Student: The target is a PaaI family thioesterase from Nocardia, with the sequence MTITTEDVYALAPFVRTLGVEFDHIEPNRVTARLTHSAALSTTGGGLHGGAVMALADATAAVCAAVNGKPGALPATADSTTHFLCPITDVATAIAVPLRVSGRQVVVTVEVRNDVGNMCAHVVQTVHLISNHE

The starting binder, a 66-residue minibinder, is GSPESERAIARAQARMRFLRLEAGRMDDSDEREAEEFLEQNRDKLTEEEYEELKREFEEAVRAKSQ

Predicted starting complex, target first:
């Protein structure tokens, strides 16, 4: 069984708006891509830092959701991004859980360019909010 | 929410539950919860979608059990 990009779009419409596409969704690893476009450009012509952060956030949220209790909703508590190089074509985010607990997941996300260089490193704490049903 | 939106959300939420079963990260109570979620949301799904999700649930349970 596979969770699809369309499944994520249903749960989080902003992810569709941004154009993030998911390639792999498993509890131990989530990968997603964001293709640069004029709408996502920074002044220097590369992918805007906010778009890189949004890609990482979406990827981390999915990673947290698949590691949490059923029905728990992910809510970002904090995120720290180190930008290491510009991305000009395709950004690939790779999220891995660093620590899983009943109320939160700490996720690391590496964002790489199309030749495999790490261009951003993210550590994100995602709270898992219980559904009342 | 539109009926199509509600259907898509229910389908996604069911699949999130099944993924955890398949990966072996769920206990017996989580298995029951996943089945209950699917049945509680049956009215939001077409018959075809429900049968597909039911098969996915059963496959996830088998993968967990090996």
């Amino acid at each position: 069984m596979t969770i699809t990009t369309e499944d994520v779009y249903a749960l989080a419409p902003f992810v569709r708006t941004l154009g993030v596409e998911f390639d792999h969704i498993e509890p131990n690893r989530v990968t997603a891509r964001l293709t640069h476009s004029a709408a996502l450009s920074t002044t220097g012509g590369g992918l805007h830092g906010g778009a890189v952060m949004a890609l990482a956030d979406a990827t981390a949220a999915v990673c947290a959701a698949v590691n949490g209790k059923p029905g728990a909703l992910p809510a970002t508590a904090d995120s720290t991004t180190h930008f290491l190089c510009p991305i000009t074509d395709v950004a690939t985010a790779i999220a891995v859980p660093l620590r899983v607990s009943g109320r939160q997941v700490v996720v690391t996300v590496e964002v790489r360019n199309d030749v495999g260089n790490m261009c951003a490193h993210v550590v994100q704490t995602v709270h898992l909010i219980s559904n009342h049903e | 929410g539109s009926p199509e939106s509600e259907r898509a959300i229910a389908r996604a939420q069911a699949r999130m539950r099944f993924l955890r079963l398949e990966a072996g990260r769920m206990d017996d109570s989580d298995e029951r919860e996943a089945e209950e979620f699917l049945e509680q949301n049956r009215d939001k799904l077409t018959e075809e979608e429900y049968e597909e999700l039911k098969r996915e649930f059963e496959e996830a349970v088998r993968a967990k059990s090996q």

Where do they meet?

Tutor: The binder's first helix lies across a hydrophobic patch of target Ile3, Leu11, Ile25, Ala65 and Val66, flanked by the target's N-terminus and its loop from Gly68 to Gly71. Every structure and outcome here is computed, not measured. Each variant is compared with the parent, the best design so far.

Student: Binder Arg17 rests on target Pro70, while Ala8 and Phe18 graze target Ala10 and Met1. How does Ala8→Pro + Arg17→Leu + Phe18→Met compare with the parent?

Tutor: It is predicted to bind far worse, with no reliable placement on the target. Proline may disrupt the first helix, though it isn't tested alone.

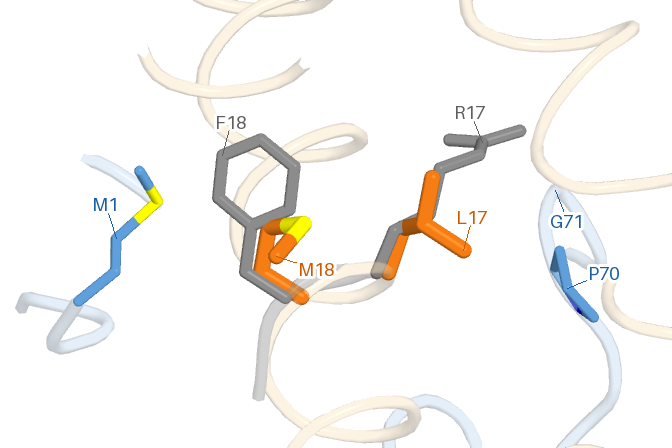
Arg17→Leu and Phe18→Met near target Met1, Pro70 and Gly71, with old side chains gray, new ones orange and target residues blue. Each close-up shows one of several predicted models, with close polar atoms joined by dashes; the description keeps to bonds found in a majority of the models.

Student: Leu19 nestles among target Ile3, Ile25, Glu26, Pro27 and Val66. Glu22 hydrogen-bonds to target Met1's backbone, and Ala23 touches target Pro27. True or false: Leu19→His + Glu22→Ala + Ala23→Leu favors binding.

Tutor: False; predicted binding is worse, and the pose uncertain. Histidine may be too polar for that pocket, and alanine cannot keep the side-chain hydrogen bond.

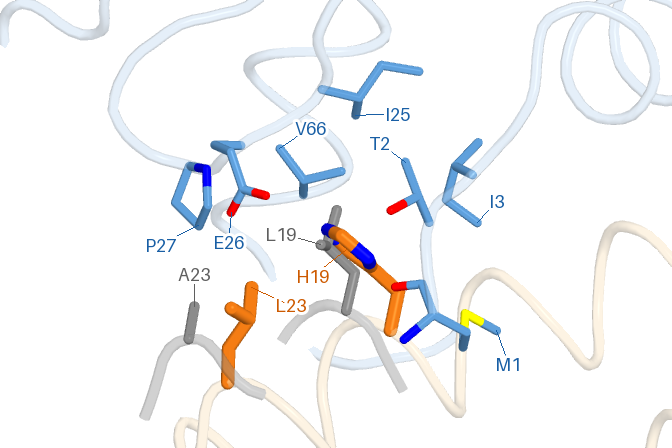
Leu19→His and Ala23→Leu near target Ile3, Ile25, Pro27 and Val66.

Student: Asp30, in the second helix, touches target Pro70. Could Leu19→Trp + Glu22→Trp + Asp30→Met boost binding?

Tutor: No, it is predicted to reduce binding, and no dependable pose emerges. Tryptophans may be too bulky here.

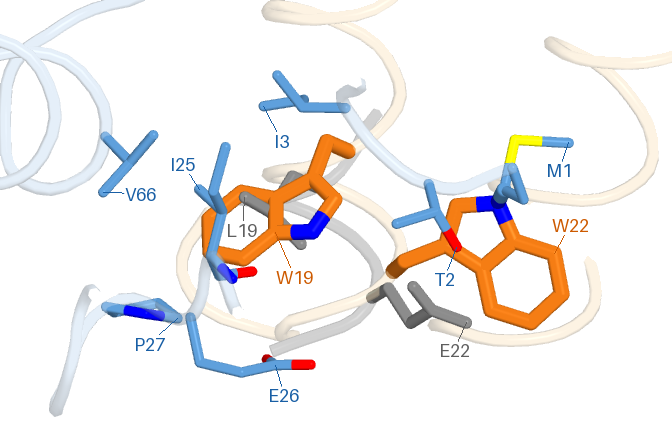
Leu19→Trp and Glu22→Trp near target Met1, Ile3 and Val66.

Student: Ile9 contacts target Ala10. What's the outcome of Ile9→Thr + Leu19→Arg + Glu22→Arg?

Tutor: A large predicted reduction, without a settled pose. Burying a charge in Leu19's greasy pocket would plausibly be costly.

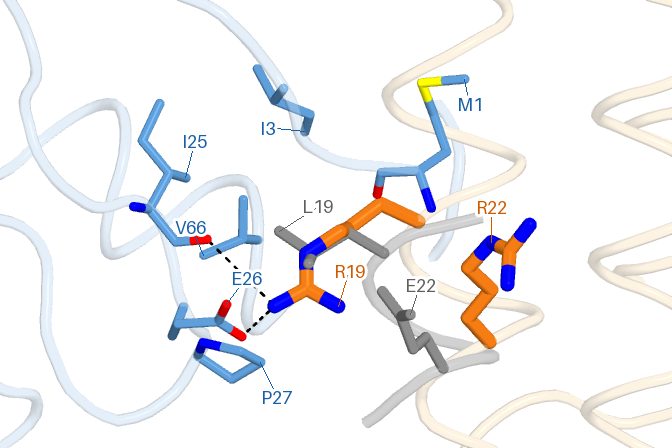
Leu19→Arg and Glu22→Arg near target Met1, Ile3 and Ile25.

Student: Ala12 sits against target Asp7 and Leu11. Is Ile9→Leu + Ala12→Leu + Glu22→Asp bad news?

Tutor: Yes, modelled binding suffers badly, and the placement is unreliable. Leucine may crowd position 12, or the shorter aspartate may miss target Met1.

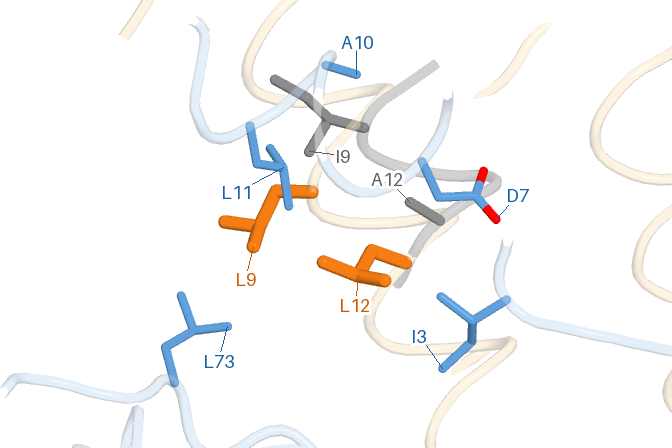
Ala12→Leu and Ile9→Leu near target Asp7, Ala10 and Leu11.

Student: Arg25, in a binder loop, touches target Pro27 and hydrogen-bonds to Asn67. Weaker or stronger with Leu19→Ala + Arg25→Leu?

Tutor: Weaker, by prediction, with no trustworthy pose. Alanine would underfill the pocket, and leucine lacks arginine's hydrogen-bond donors.

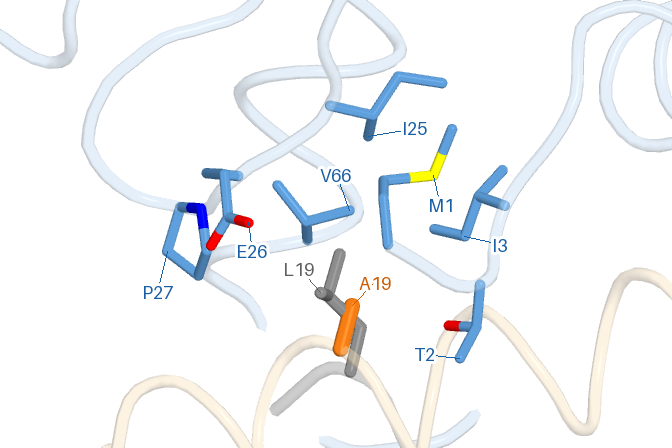
Leu19→Ala near target Ile3, Ile25 and Val66.

Student: Gln13 just brushes target Leu11, and Arg17 lies on Pro70. How does Gln13→Asn + Arg17→Tyr compare?

Tutor: It is predicted to bind worse. The pose is too uncertain to show which substitution matters.

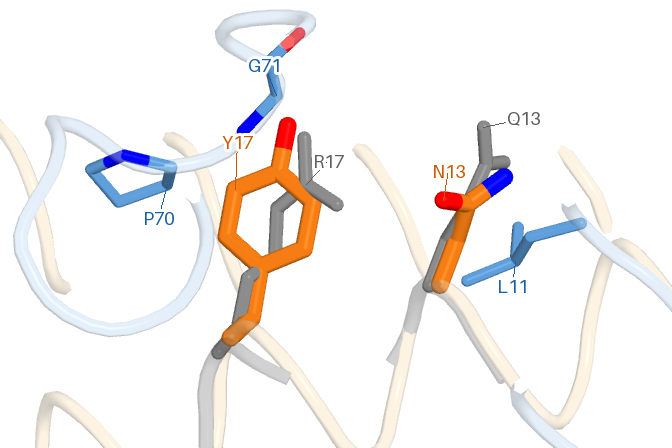
Arg17→Tyr and Gln13→Asn near target Leu11, Pro70 and Gly71.

Student: Met16 contacts target Ile3, Ala65 and Val66; Ala63 has no lasting target contact. True or false: Met16→Phe + Ala63→Val favors binding.

Tutor: True in the predictions, so this becomes the parent. Phe16 keeps methionine's partners and adds target Leu11 and Val62, suggesting the ring fills the hydrophobic hollow better. Val63 stays off the interface, though its contribution isn't separated.

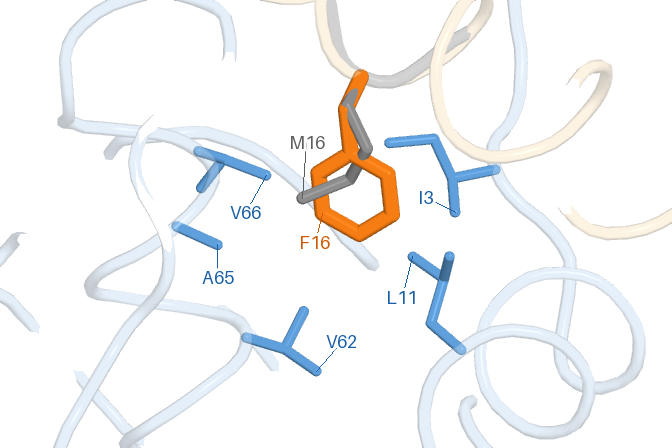
Met16→Phe near target Ile3, Leu11, Val62, Ala65 and Val66.

Student: Now Gln13 grazes target Leu11, Arg17 grazes Pro70 and Gly71, and Asp30 touches Pro70. Could Gln13→Arg + Arg17→Tyr + Asp30→Glu boost binding?

Tutor: Yes, it is predicted to, and these substitutions carry forward. Arg13 lies along target Leu11 and hydrogen-bonds to Gly71's backbone, Tyr17 covers Pro70 and Gly71, and Glu30 retains Pro70. Binder Arg20 gains backbone bonds to target Val66 and Asn67, while Ile9 leaves target Ala10. Tyr17 also appeared in the less favored Asn13 variant, so its benefit, if any, seems to depend on context.

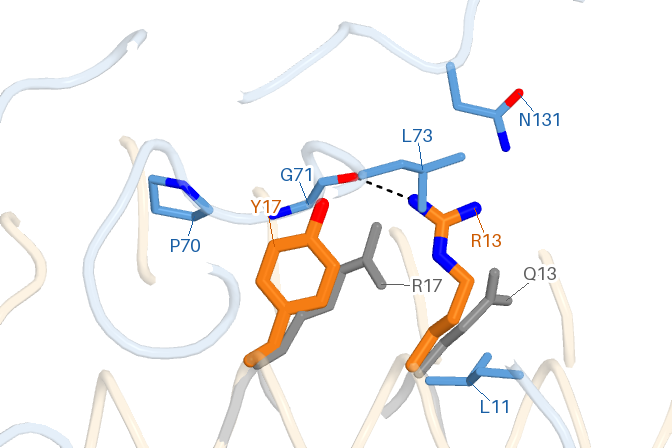
Gln13→Arg and Arg17→Tyr near target Leu11, Pro70 and Gly71.

Student: Phe16 and Leu19 occupy the hydrophobic patch, and Ala23 touches target Pro27. What's the outcome of Phe16→Tyr + Leu19→Met + Ala23→Asn?

Tutor: A large reduction in computed binding, with no convincing pose. One possible cause is burying tyrosine's hydroxyl among nonpolar side chains.

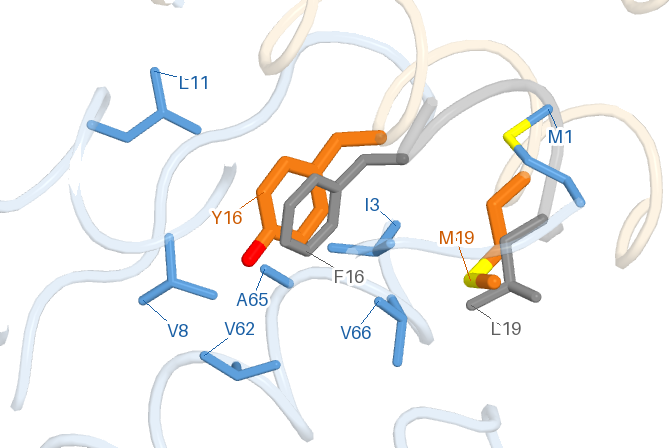
Phe16→Tyr and Leu19→Met near target Ile3, Leu11, Val62 and Val66.

Student: Arg15 touches target Met1 and forms a salt bridge with Asp7. Arg13 holds target Leu11 and Gly71, and Ala8 skims target Ala10. Is Ala8→Ser + Arg13→Met + Arg15→Tyr bad news?

Tutor: Yes, predicted binding falls sharply, and the pose is unresolved. Losing both arginines' polar interactions could explain it.

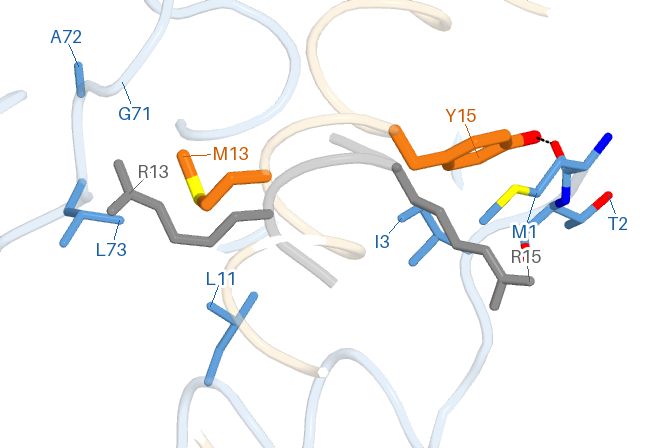
Arg15→Tyr and Arg13→Met near target Met1, Leu11 and Gly71.

Student: Tyr17 covers target Pro70 and Gly71, Leu19 fills its pocket, and Glu33 grazes Pro70. Weaker or stronger with Tyr17→Thr + Leu19→Pro + Glu33→Ile?

Tutor: Much weaker, as modelled, with no firm placement. Proline probably distorts the helix where it meets the patch.

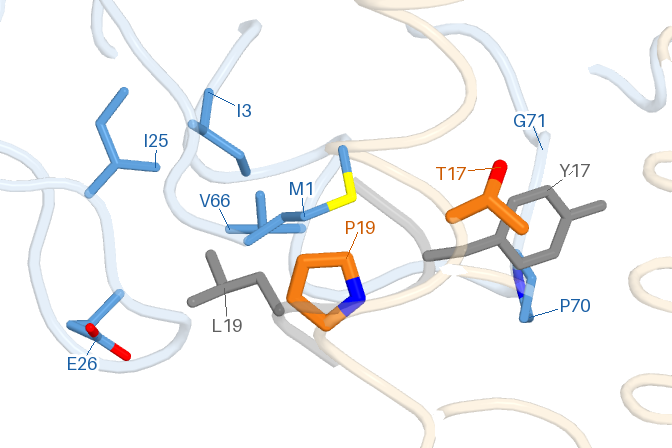
Leu19→Pro and Tyr17→Thr near target Ile3, Val66 and Pro70.

Student: Beside the patch holding Phe16 and Leu19, Arg20 hydrogen-bonds to the backbone of target Val66, Asn67 and Gly68. How does Phe16→Leu + Leu19→Tyr + Arg20→Tyr compare?

Tutor: It is predicted to bind far worse. Leu16 keeps only target Ile3, Tyr19 loses contacts including Ile25, and Tyr20 bonds to Ala65's backbone instead. Binder Arg13 and Arg25 also lose hydrogen bonds. Poorer filling of the patch seems a likely contributor.

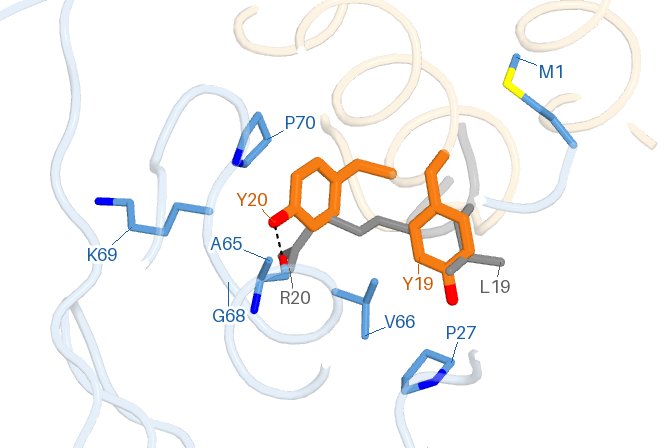
Arg20→Tyr and Leu19→Tyr near target Pro27, Ala65, Val66 and Pro70.

Student: Arg20 also leans on target Pro70, whereas binder Ala10 has no stable target contact. True or false: Ala10→Val + Arg20→Gln favors binding.

Tutor: True, by prediction, making this the parent. Gln20 keeps backbone bonds to target Val66 and Gly68 and still touches Pro70; Val10 stays clear. Bonds to target Asn67 and, from Arg13, Gly71 disappear, so the contacts don't explain the gain. A compact, neutral amide may simply fit this loop better.

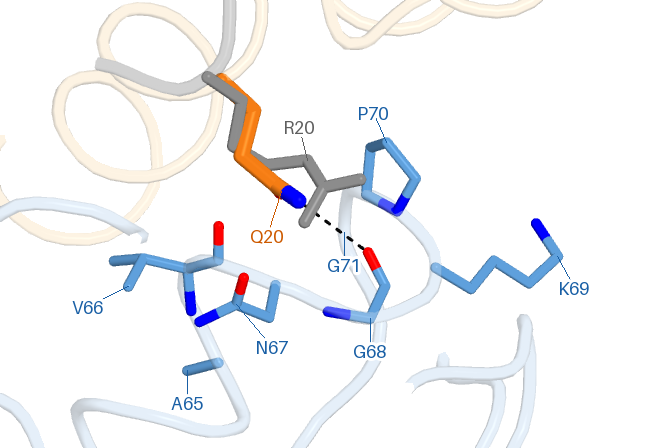
Arg20→Gln near target Val66, Asn67, Gly68 and Pro70.

Student: Glu22 touches and hydrogen-bonds to target Met1, and Glu30 rests on Pro70. Could Glu22→Asn + Glu30→Lys boost binding?

Tutor: No, it is predicted to reduce binding greatly. Asn22 loses its hold on the target, while Lys30 retains Pro70. Gln20's bonds rearrange, and Arg25 leaves target Pro27. Asparagine may be too short, and lysine may repel target Lys69.

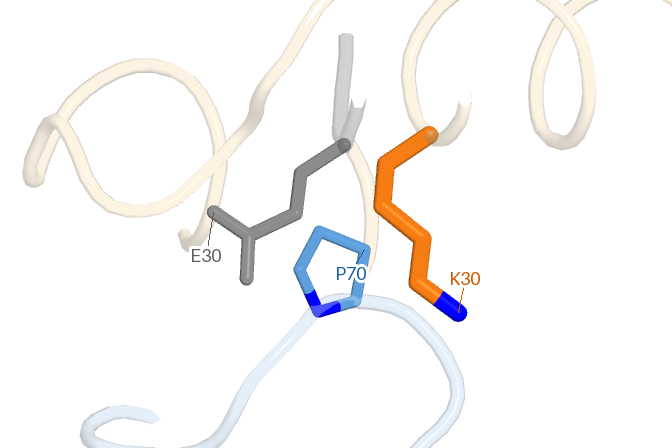
Glu30→Lys beside target Pro70.

Student: Arg15 pairs with target Asp7, Tyr17 covers Pro70 and Gly71, and Glu56 touches Met1. What's the outcome of Arg15→Lys + Tyr17→Ser + Glu56→Ser?

Tutor: A large predicted reduction. Lys15 keeps the salt bridge and adds target Thr2 and Ile3, and Ser56 retains Met1. But Ser17 hardly reaches Pro70, and Glu30 swaps Pro70 for a salt bridge with target Lys69. Uncovering the proline may outweigh the added contacts.

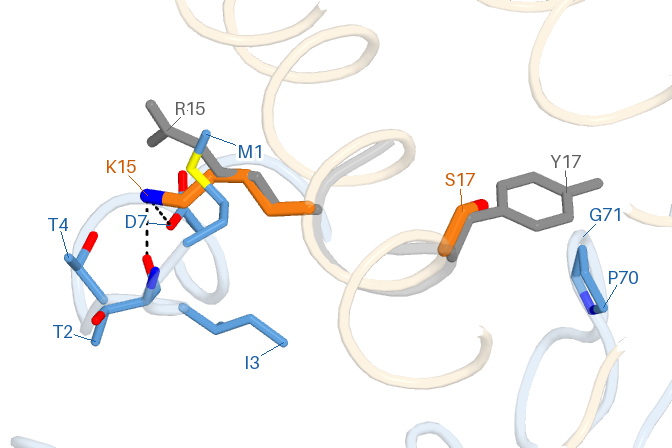
Arg15→Lys and Tyr17→Ser near target Thr2, Asp7 and Pro70.

Student: Ala12 lies against target Asp7 and Leu11, and Gln20 bonds to Val66 and Gly68. Is Ala12→Ile + Gln20→Trp bad news?

Tutor: Yes, expected binding drops steeply, with no credible pose. Either larger side chain could crowd the interface.

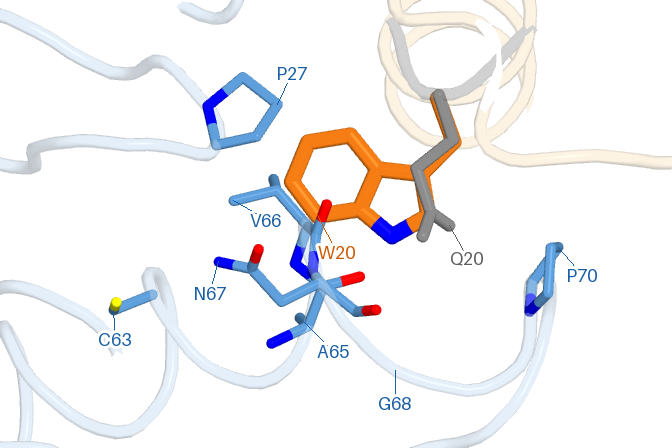
Gln20→Trp, laid onto the parent's pose, near target Val66, Gly68 and Pro70.

Student: Arg25 touches target Pro27 and hydrogen-bonds to Asn67, and Met26 contacts Pro70. Weaker or stronger with Arg25→Gln + Met26→Phe?

Tutor: Much weaker in the predictions. Gln25 disengages, Phe26 only skims Pro70, and Gln20 trades target Val66 and Gly68 for Ala65, Lys69 and Gly71. The original loop residues may help hold the helix in place.

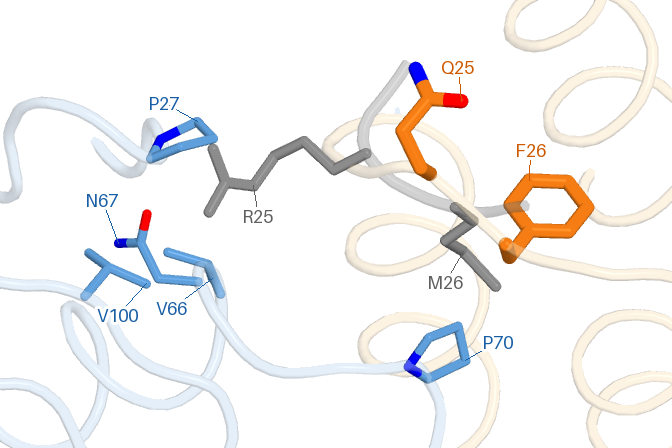
Arg25→Gln and Met26→Phe near target Pro27, Asn67 and Pro70.

Student: Binder Gly1, Leu38 and Ser65 have no persistent target contacts. How does Gly1→Ser + Leu38→Val + Ser65→Asn compare?

Tutor: It is predicted to bind better, and is kept. The new residues stay off the interface too. Arg13 regains its bond to target Gly71, and Gln20 switches a backbone bond from target Val66 to Ala65. Any effect seems indirect, and the contacts don't reveal its cause.

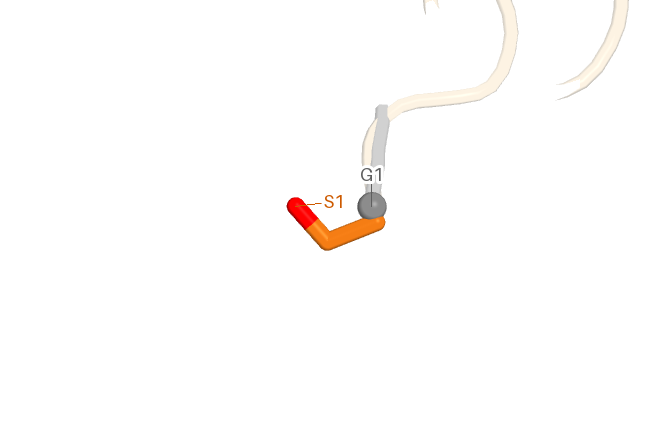
Gly1→Ser, with no target residue close enough to be drawn.

Student: Which design is best overall?

Tutor: That last variant, with a confidently modelled interface and predicted binding far better than the starting design's: SSPESERAIVRARARFYFLQLEAGRMDDSEEREAEEFVEQNRDKLTEEEYEELKREFEEAVRVKNQ

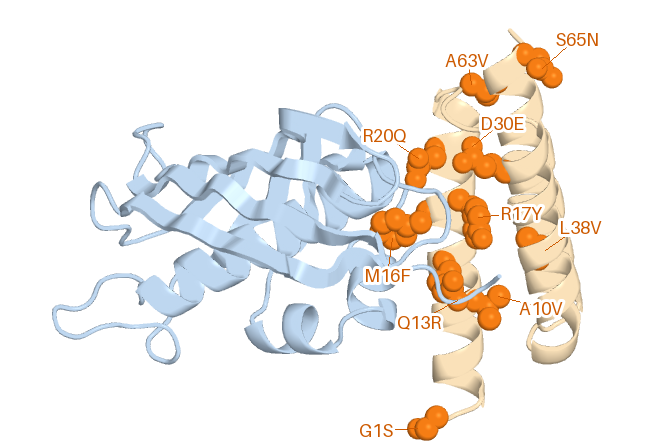
The final complex, with the target pale blue, the binder pale orange and side chains that differ from the start as orange spheres.

Student: So what does this target want from a binder?

Tutor: The predictions favor a helix with a hydrophobic center: Phe16 over target Ile3, Leu11, Val62, Ala65 and Val66, Leu19 beside Ile25, and a small Ala12 against Asp7 and Leu11.

Around it, they favor polar side chains with enough reach: Arg15 for target Asp7, Glu22 for Met1, Arg13 for Gly71's backbone, Gln20 for the backbone of Ala65 and Gly68, and Arg25 for Asn67. Binder Tyr17, Met26 and Glu30 cover target Pro70.

They disfavor prolines within the first helix, polar groups at 16, bulk at 12, large aromatics at 20, and shortened side chains at 17, 22 or 25. Every variant replacing Leu19 is predicted to bind worse. Since substitutions always come in groups, these preferences for individual positions remain inferences.